The surface covered by this minibinder lay on a GntR-family transcriptional regulator from Eubacteriales. It ran from a patch of short strands and loops in the N-terminal part of the target across to helices in the C-terminal part and the very end of the chain.

Target sequence: MGCNKMAKMTLKEQVYNQIFDDIAQGKYQANDILTESKLMEKYQVSKSPVREALIELCKDEVIHSLPRLGYQVVLITLKEVLDILEYRTDIEISGLRRGFAAMTDQDIEDLVNIAPKEGEESHAPNWDRNYVFHLRLYQINGNEYGYRELQKTIKQSSRYVSQYFQSAWKKGSAYTSTYHKDIVACLKARDLEGACRMLETDIVSIKDEIQRMHDF

Starting binder sequence: SVPKTPLEELQQLTTVQLKKLKEAAEKEAKKDATPEDRREFEEAKRQYFESLRVWRERMAAAFAAQ

In silico complex, binder last:
Amino acid sequence: MGCNKMAKMTLKEQVYNQIFDDIAQGKYQANDILTESKLMEKYQVSKSPVREALIELCKDEVIHSLPRLGYQVVLITLKEVLDILEYRTDIEISGLRRGFAAMTDQDIEDLVNIAPKEGEESHAPNWDRNYVFHLRLYQINGNEYGYRELQKTIKQSSRYVSQYFQSAWKKGSAYTSTYHKDIVACLKARDLEGACRMLETDIVSIKDEIQRMHDF
Amino acid sequence: SVPKTPLEELQQLTTVQLKKLKEAAEKEAKKDATPEDRREFEEAKRQYFESLRVWRERMAAAFAAQ
């Protein structure tokens, strides 16, 4: 009776996701200070699940506890973004190489169906769709440990994208495009080296956009 | 050597003001806190949020000029 379709989230997990999504959507901006009482009021929840969610958000370095003040929304530095992009490039390229020989036509069709259509915005609210492509691609190599670590890393990416590009995305900036179609084209042609080049280009494309902001 | 980004520069400024805010908050929270300690806490808070507001306005203006 469809019992395998959903796991129930605990109240703590629901509050965690609400806070994280509000940060990723720019409703809470980097360096804002959040308080338990304000969050309890906003989400209409009691103190315990809010405190538990805040502890988990601190562990994930999404926020920092500031004794007597509340919780600072973490500002992700340019260096941290570049380090994350380097890590993603190393891991995702390696995963693609390892999984390529076993990649099936069904795997490629799944990636086609996930890839954003041309002209669709890559916005913080819809960032999960963009990253589902990268996770599905990595999944092919079968490394479950690497998948979970990549998933954590990619989830954090929605925060720095929101932080650096929120106003650009509101205006339909050029960064709304991805290279997912180019990756898939290479995979259909069984061109591993081409796919790796396009995957790297896709991952690091945000660096050029950040650099343009840097030059202001 | 290489100039820091405008965002990195604001981050450094914000970190300095955040440190001041944390220190003022500690003084204000003590049982022997004075009215001056409270005033210093409120001023440090104002400066911290003013720094954030100014930076956000400059970034929005610079982006809009593109």

All the complexes were modeled, and every binding outcome was predicted from them, not measured. The binder had 66 residues and two main helices, and at first it could not be placed reliably on the target. Each variant was compared with its parent, the best design up to that point.

## Variant 1: K22M and Y48E

In the K22M and Y48E mutant, predicted target binding was diminished. The substitutions removed a positive charge from helix 1 and replaced an aromatic ring on helix 2 with an acid. Neither parent nor variant had a dependable placement, so contacts could not explain the loss or assign it to either change. Both were dropped.

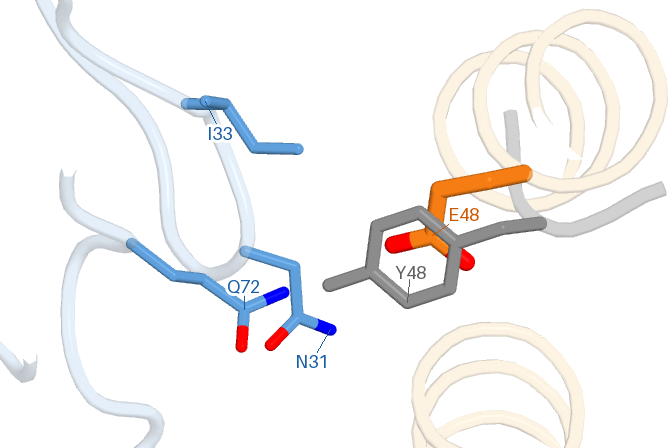
Y48E near target N31, I33 and Q72, with the old side chain gray, the new one orange and target residues blue. In every panel, a dashed line is a polar contact in that particular model; the text counts only contacts that most of the models share.

## Variant 2: Y48K

For the Y48K variant, the computed strength of binding shrank. The binding mode remained uncertain, but this time the loss belonged to position 48 alone. Variants with either charge there had now fared worse, suggesting a preference for the uncharged aromatic ring, and Y48 stayed.

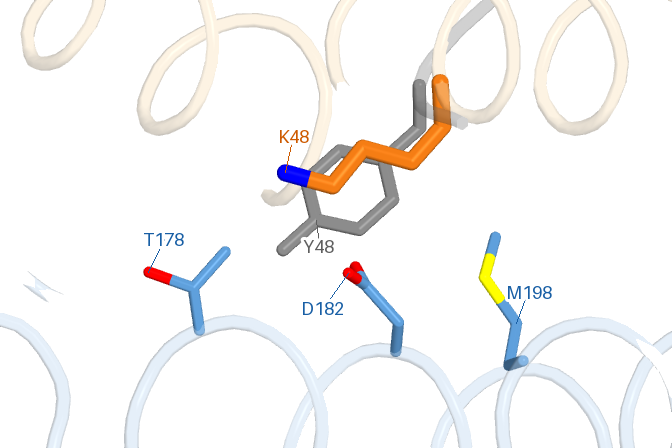
Y48K near target T178, D182 and M198, with the old binder superimposed on the new pose.

## Variant 3: Q11M

With Q11M, the interface was predicted to bind about as well as before. Exchanging an amide on helix 1 for a hydrophobic side chain of similar length left the binder's placement unresolved, and the starting design remained the parent.

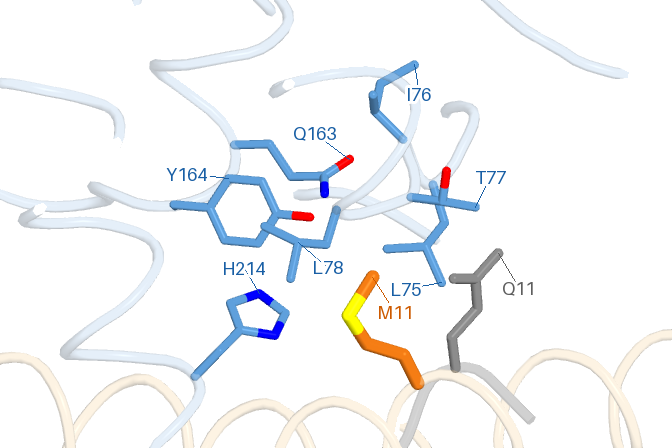
Q11M among target L75, I76, T77, L78, Q163, Y164 and H214.

## Variant 4: K22E and M59L

The K22E and M59L mutant showed enhanced target binding in the prediction. The binder now took up a well-defined position, with E22 on helix 1 resting against target L66 and L59 on helix 2 just grazing target Q163 and Y164. The charge reversal may have suited the nearby target loop bearing R68, or the less flexible leucine may have helped seat helix 2. Their effects could not be separated, and both were carried forward.

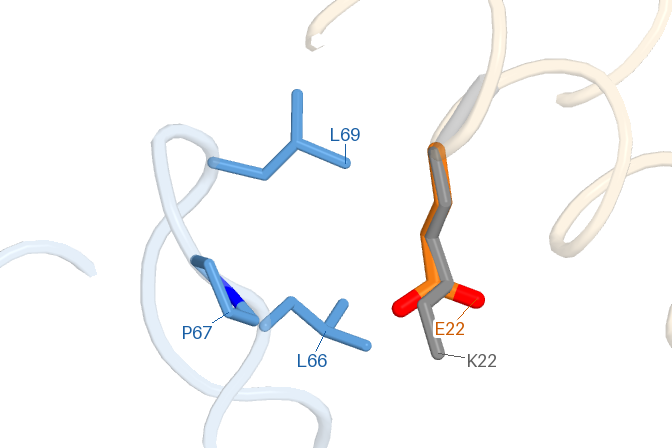
K22E beside target L66, P67 and L69.

## Variant 5: F63Y

For the F63Y variant, the expected strength of binding fell. In the parent, F63 on helix 2 nestled against target F165, S167, A168 and M213, whereas the variant could no longer be placed with confidence. That largely nonpolar site probably had little room or hydrogen-bonding capacity for an added hydroxyl. F63 was retained.

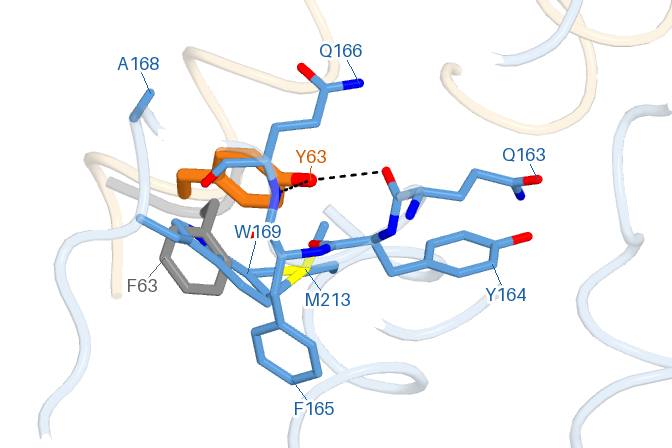
F63Y with target Q163, Y164, F165, Q166, A168, W169 and M213.

## Variant 6: L52N

With L52N, the modeled interface bound better. L52 on helix 2 had simply leaned on target N31, and asparagine kept that contact while adding a hydrogen bond. Binder T14 and Y48 also closed in on N31, although Q11 lost its hydrogen bond to it. An amide of about leucine's size was plausibly a better partner for this polar residue. L52N joined the parent.

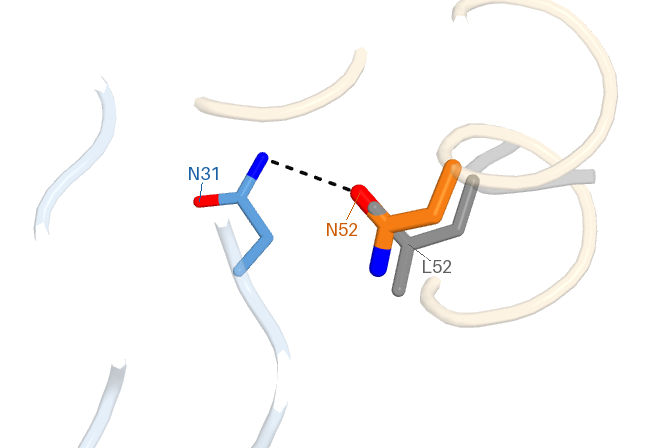
L52N next to target N31.

## Variant 7: L59R

In the L59R mutant, computed target binding weakened. By this stage L59 sat against target Y164 and M213, but arginine only brushed target Q29 and Q163. Binder T14 and A25 also lost contact with target N31 and L69, respectively. New interactions elsewhere, including a hydrogen bond from binder E22 to target H64, apparently did not repay the cost of putting a charge at a hydrophobic patch. Leucine stayed.

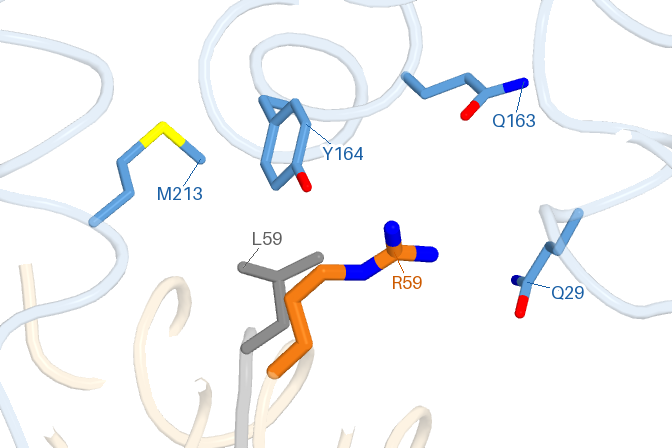
L59R with target Q29, Q163, Y164 and M213.

## Variant 8: K31P

For the K31P variant, the predicted strength of binding grew greatly. Binder position 31 lay in the loop between the helices, where neither lysine nor proline touched the target consistently. Farther away, binder W55 gained contact with target Q163, and binder Q66 formed a hydrogen bond to the backbone of target E209. Binder T14 and F63 stopped packing against target N31 and Y164, respectively.

These shifts did not obviously explain so large a gain. Proline restricts the backbone and may have stiffened the turn, holding the helices in a favorable arrangement. K31P was kept.

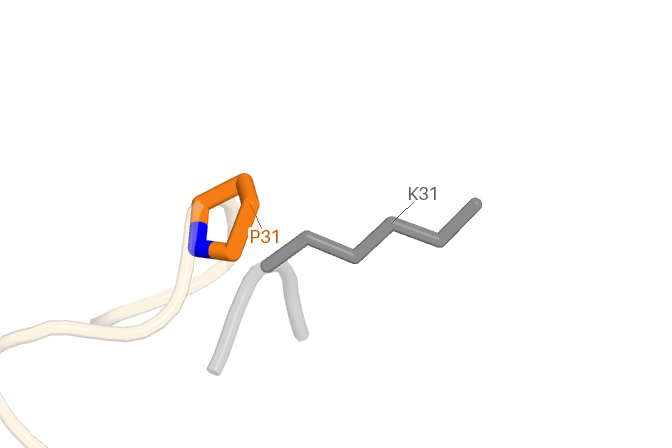
K31P in the binder, with no target residue close enough to be drawn.

## Variant 9: F41Y and N52Q

With F41Y and N52Q, the interface was predicted to bind far worse. In the parent's helix 2, F41 lay against target L69 and N52 hydrogen-bonded to target N31, but the variant had no reliable binding mode. A hydroxyl beside the leucine could have been unfavorable, or the longer amide could have overshot its partner. Neither was tested alone, and both were discarded.

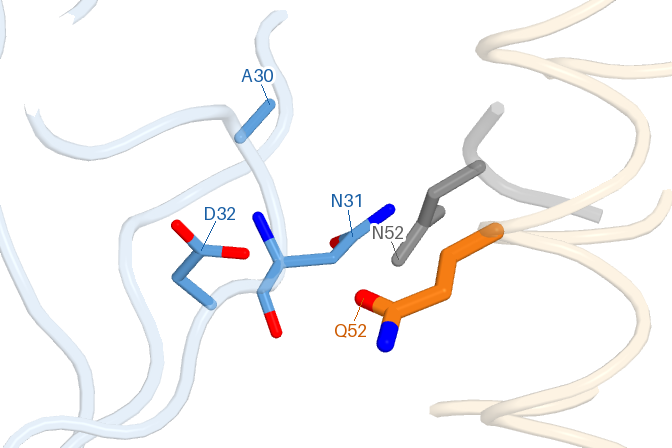
N52Q beside target A30, N31 and D32.

## Variant 10: P6M and Q66I

The P6M and Q66I mutant had diminished target binding in the model. Near the binder's N terminus, P6 had rested on target F216, while methionine found no lasting contact. At its C terminus, Q66 had hydrogen-bonded to target R212 and the E209 backbone, whereas isoleucine, lacking a polar side chain, merely skimmed R212. Binder W55 and A62 lost some packing too. Either substitution could have been responsible, and neither was kept.

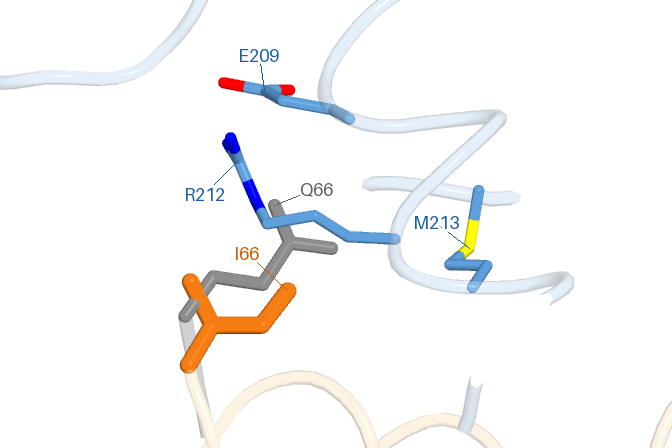
Q66I near target E209, R212 and M213.

## Variant 11: L7F and Q66I

For the L7F and Q66I variant, the computed strength of binding shrank sharply. L7 on helix 1 had contacted target M213 and H214, and the bulkier ring kept H214 but traded M213 for Y164. I66 lay against target F216, again without the glutamine's hydrogen bonds. Binder R58 lost its hydrogen bond to the F216 backbone and W55 lost packing, although binder E28 gained a salt bridge to target R68. Q66I had now appeared in two unfavorable pairs, which made it suspect without isolating its effect. The parent was unchanged.

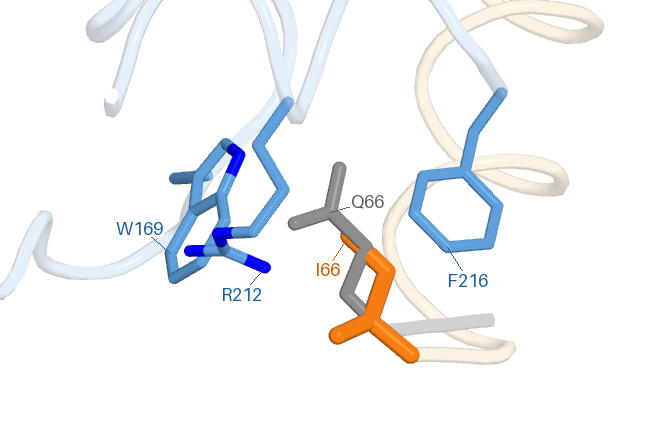
Q66I near target W169, R212 and F216, with the old binder overlaid on the new pose.

## Variant 12: F63V

With F63V, the modeled interface bound much worse. Valine still reached target A168 and M213 but not F165, and binder L7 came away from M213. Losing the aromatic contact was a likely cause, perhaps compounded by valine's weaker helix propensity. Together with F63Y, this pointed to a site suited to a large, wholly nonpolar ring, and F63 stayed.

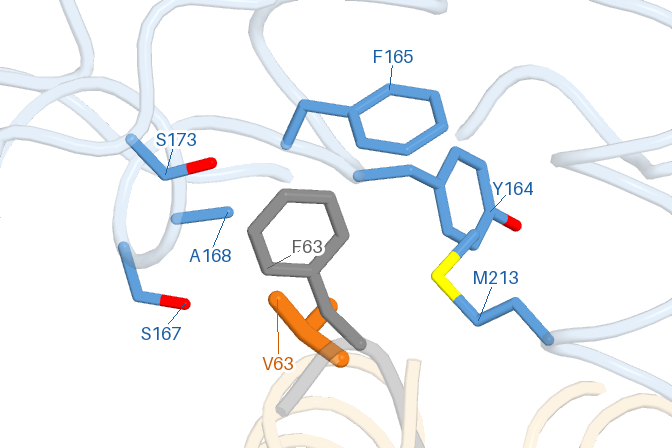
F63V among target Y164, F165, S167, A168, S173 and M213.

## Variant 13: A62Y

In the A62Y mutant, predicted target binding was enhanced. A62, near the end of helix 2, had touched target M213 and F216. Tyrosine kept both, extended along target E209 and R212, and hydrogen-bonded to E209, while binder Q66 gave up its bond to that residue's backbone. The ring and hydroxyl seemed well matched to a border between hydrophobic and charged surface. A62Y was carried forward.

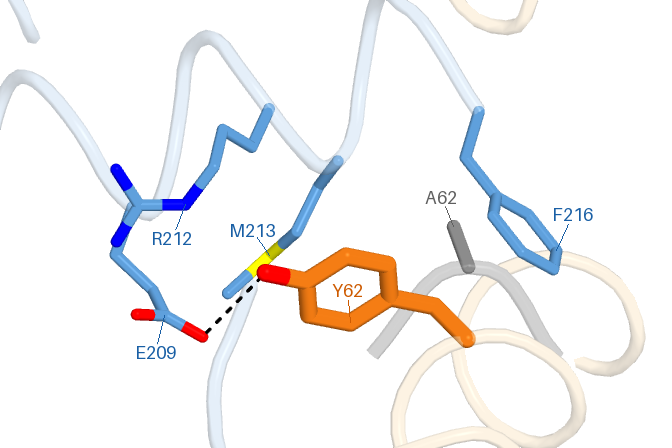
A62Y with target E209, R212, M213 and F216.

## Variant 14: L18K

For the L18K variant, the expected strength of binding dropped steeply. L18 on helix 1 had fitted against target L66 and Q72, but lysine made only glancing contact with target H64. Binder T14 lost its hydrogen bond to target N31, and binder A25 and W55 parted from target L69 and A30, respectively. Although binder T5 gained hydrogen bonds to target H214, replacing a hydrophobic anchor with a charge appeared to disturb much of the interface. L18 was retained.

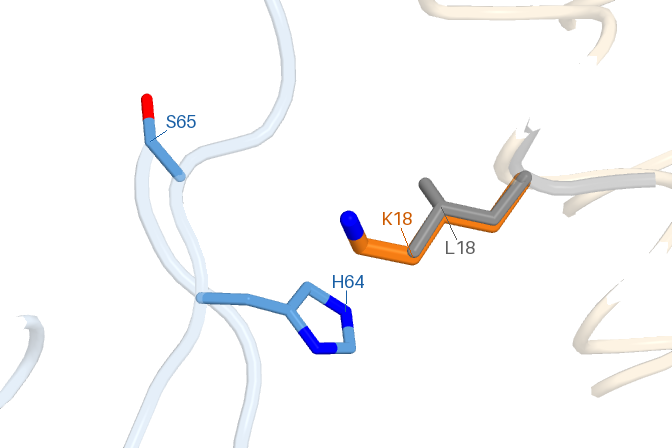
L18K near target H64 and S65, with the old binder superimposed on the new pose.

## Variant 15: L7V

With L7V, the interface was predicted to bind worse. Leucine's packing against target M213 and H214 gave way to a main-chain hydrogen bond with target F216. Gains elsewhere, including a hydrogen bond from binder Q11 to target Y164, did not compensate. Like phenylalanine earlier, valine lost M213, suggesting that leucine's particular reach and shape mattered. The substitution was dropped.

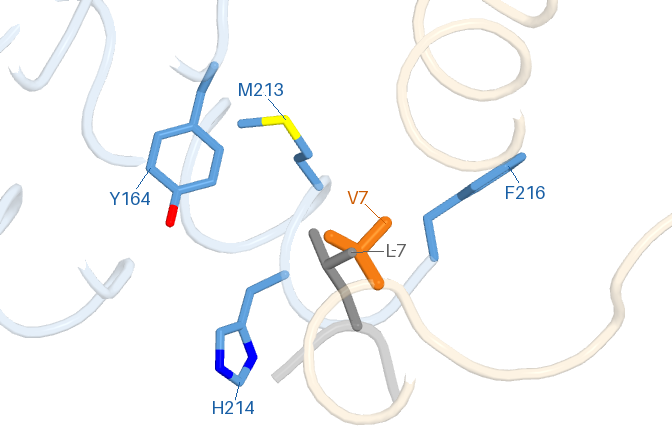
L7V with target Y164, M213, H214 and F216.

## The final design and what the target favored

The best design was variant 13, carrying K22E, K31P, L52N, M59L and A62Y. It was predicted to bind far better than the starting design, with a confidently modeled interface.

Final binder sequence: SVPKTPLEELQQLTTVQLKKLEEAAEKEAKPDATPEDRREFEEAKRQYFESNRVWRERLAAYFAAQ

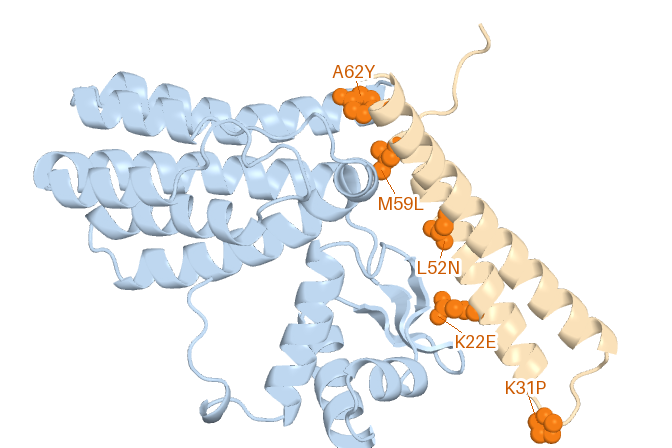
The whole final complex, with the target pale blue, the binder pale orange and side chains that differ from the start as orange spheres.

On the target's C-terminal patch, the predictions favored closely fitted hydrophobic side chains around M213: leucine at binder positions 7 and 59, and phenylalanine at 63 reaching target F165. At the edge of that patch they favored tyrosine at 62, which could both pack and hydrogen-bond to target E209.

On the N-terminal patch, they favored leucine at binder position 18 against target L66, and a short amide at 52 facing target N31. In the final model, binder T14 and Y48 also hydrogen-bonded to N31, binder L21, A25 and F41 covered target L69, binder W55 lay against target A30 and L75, and binder R56 formed a salt bridge with target D32. Away from the interface, proline was strongly favored at binder position 31.

The predictions argued against a positive charge at binder positions 18, 48 or 59, a smaller side chain at 7 or 63, and a hydroxyl on the ring at 63. Overall they favored a binder that kept its hydrophobic anchors intact and placed its polar groups where the target offered a partner.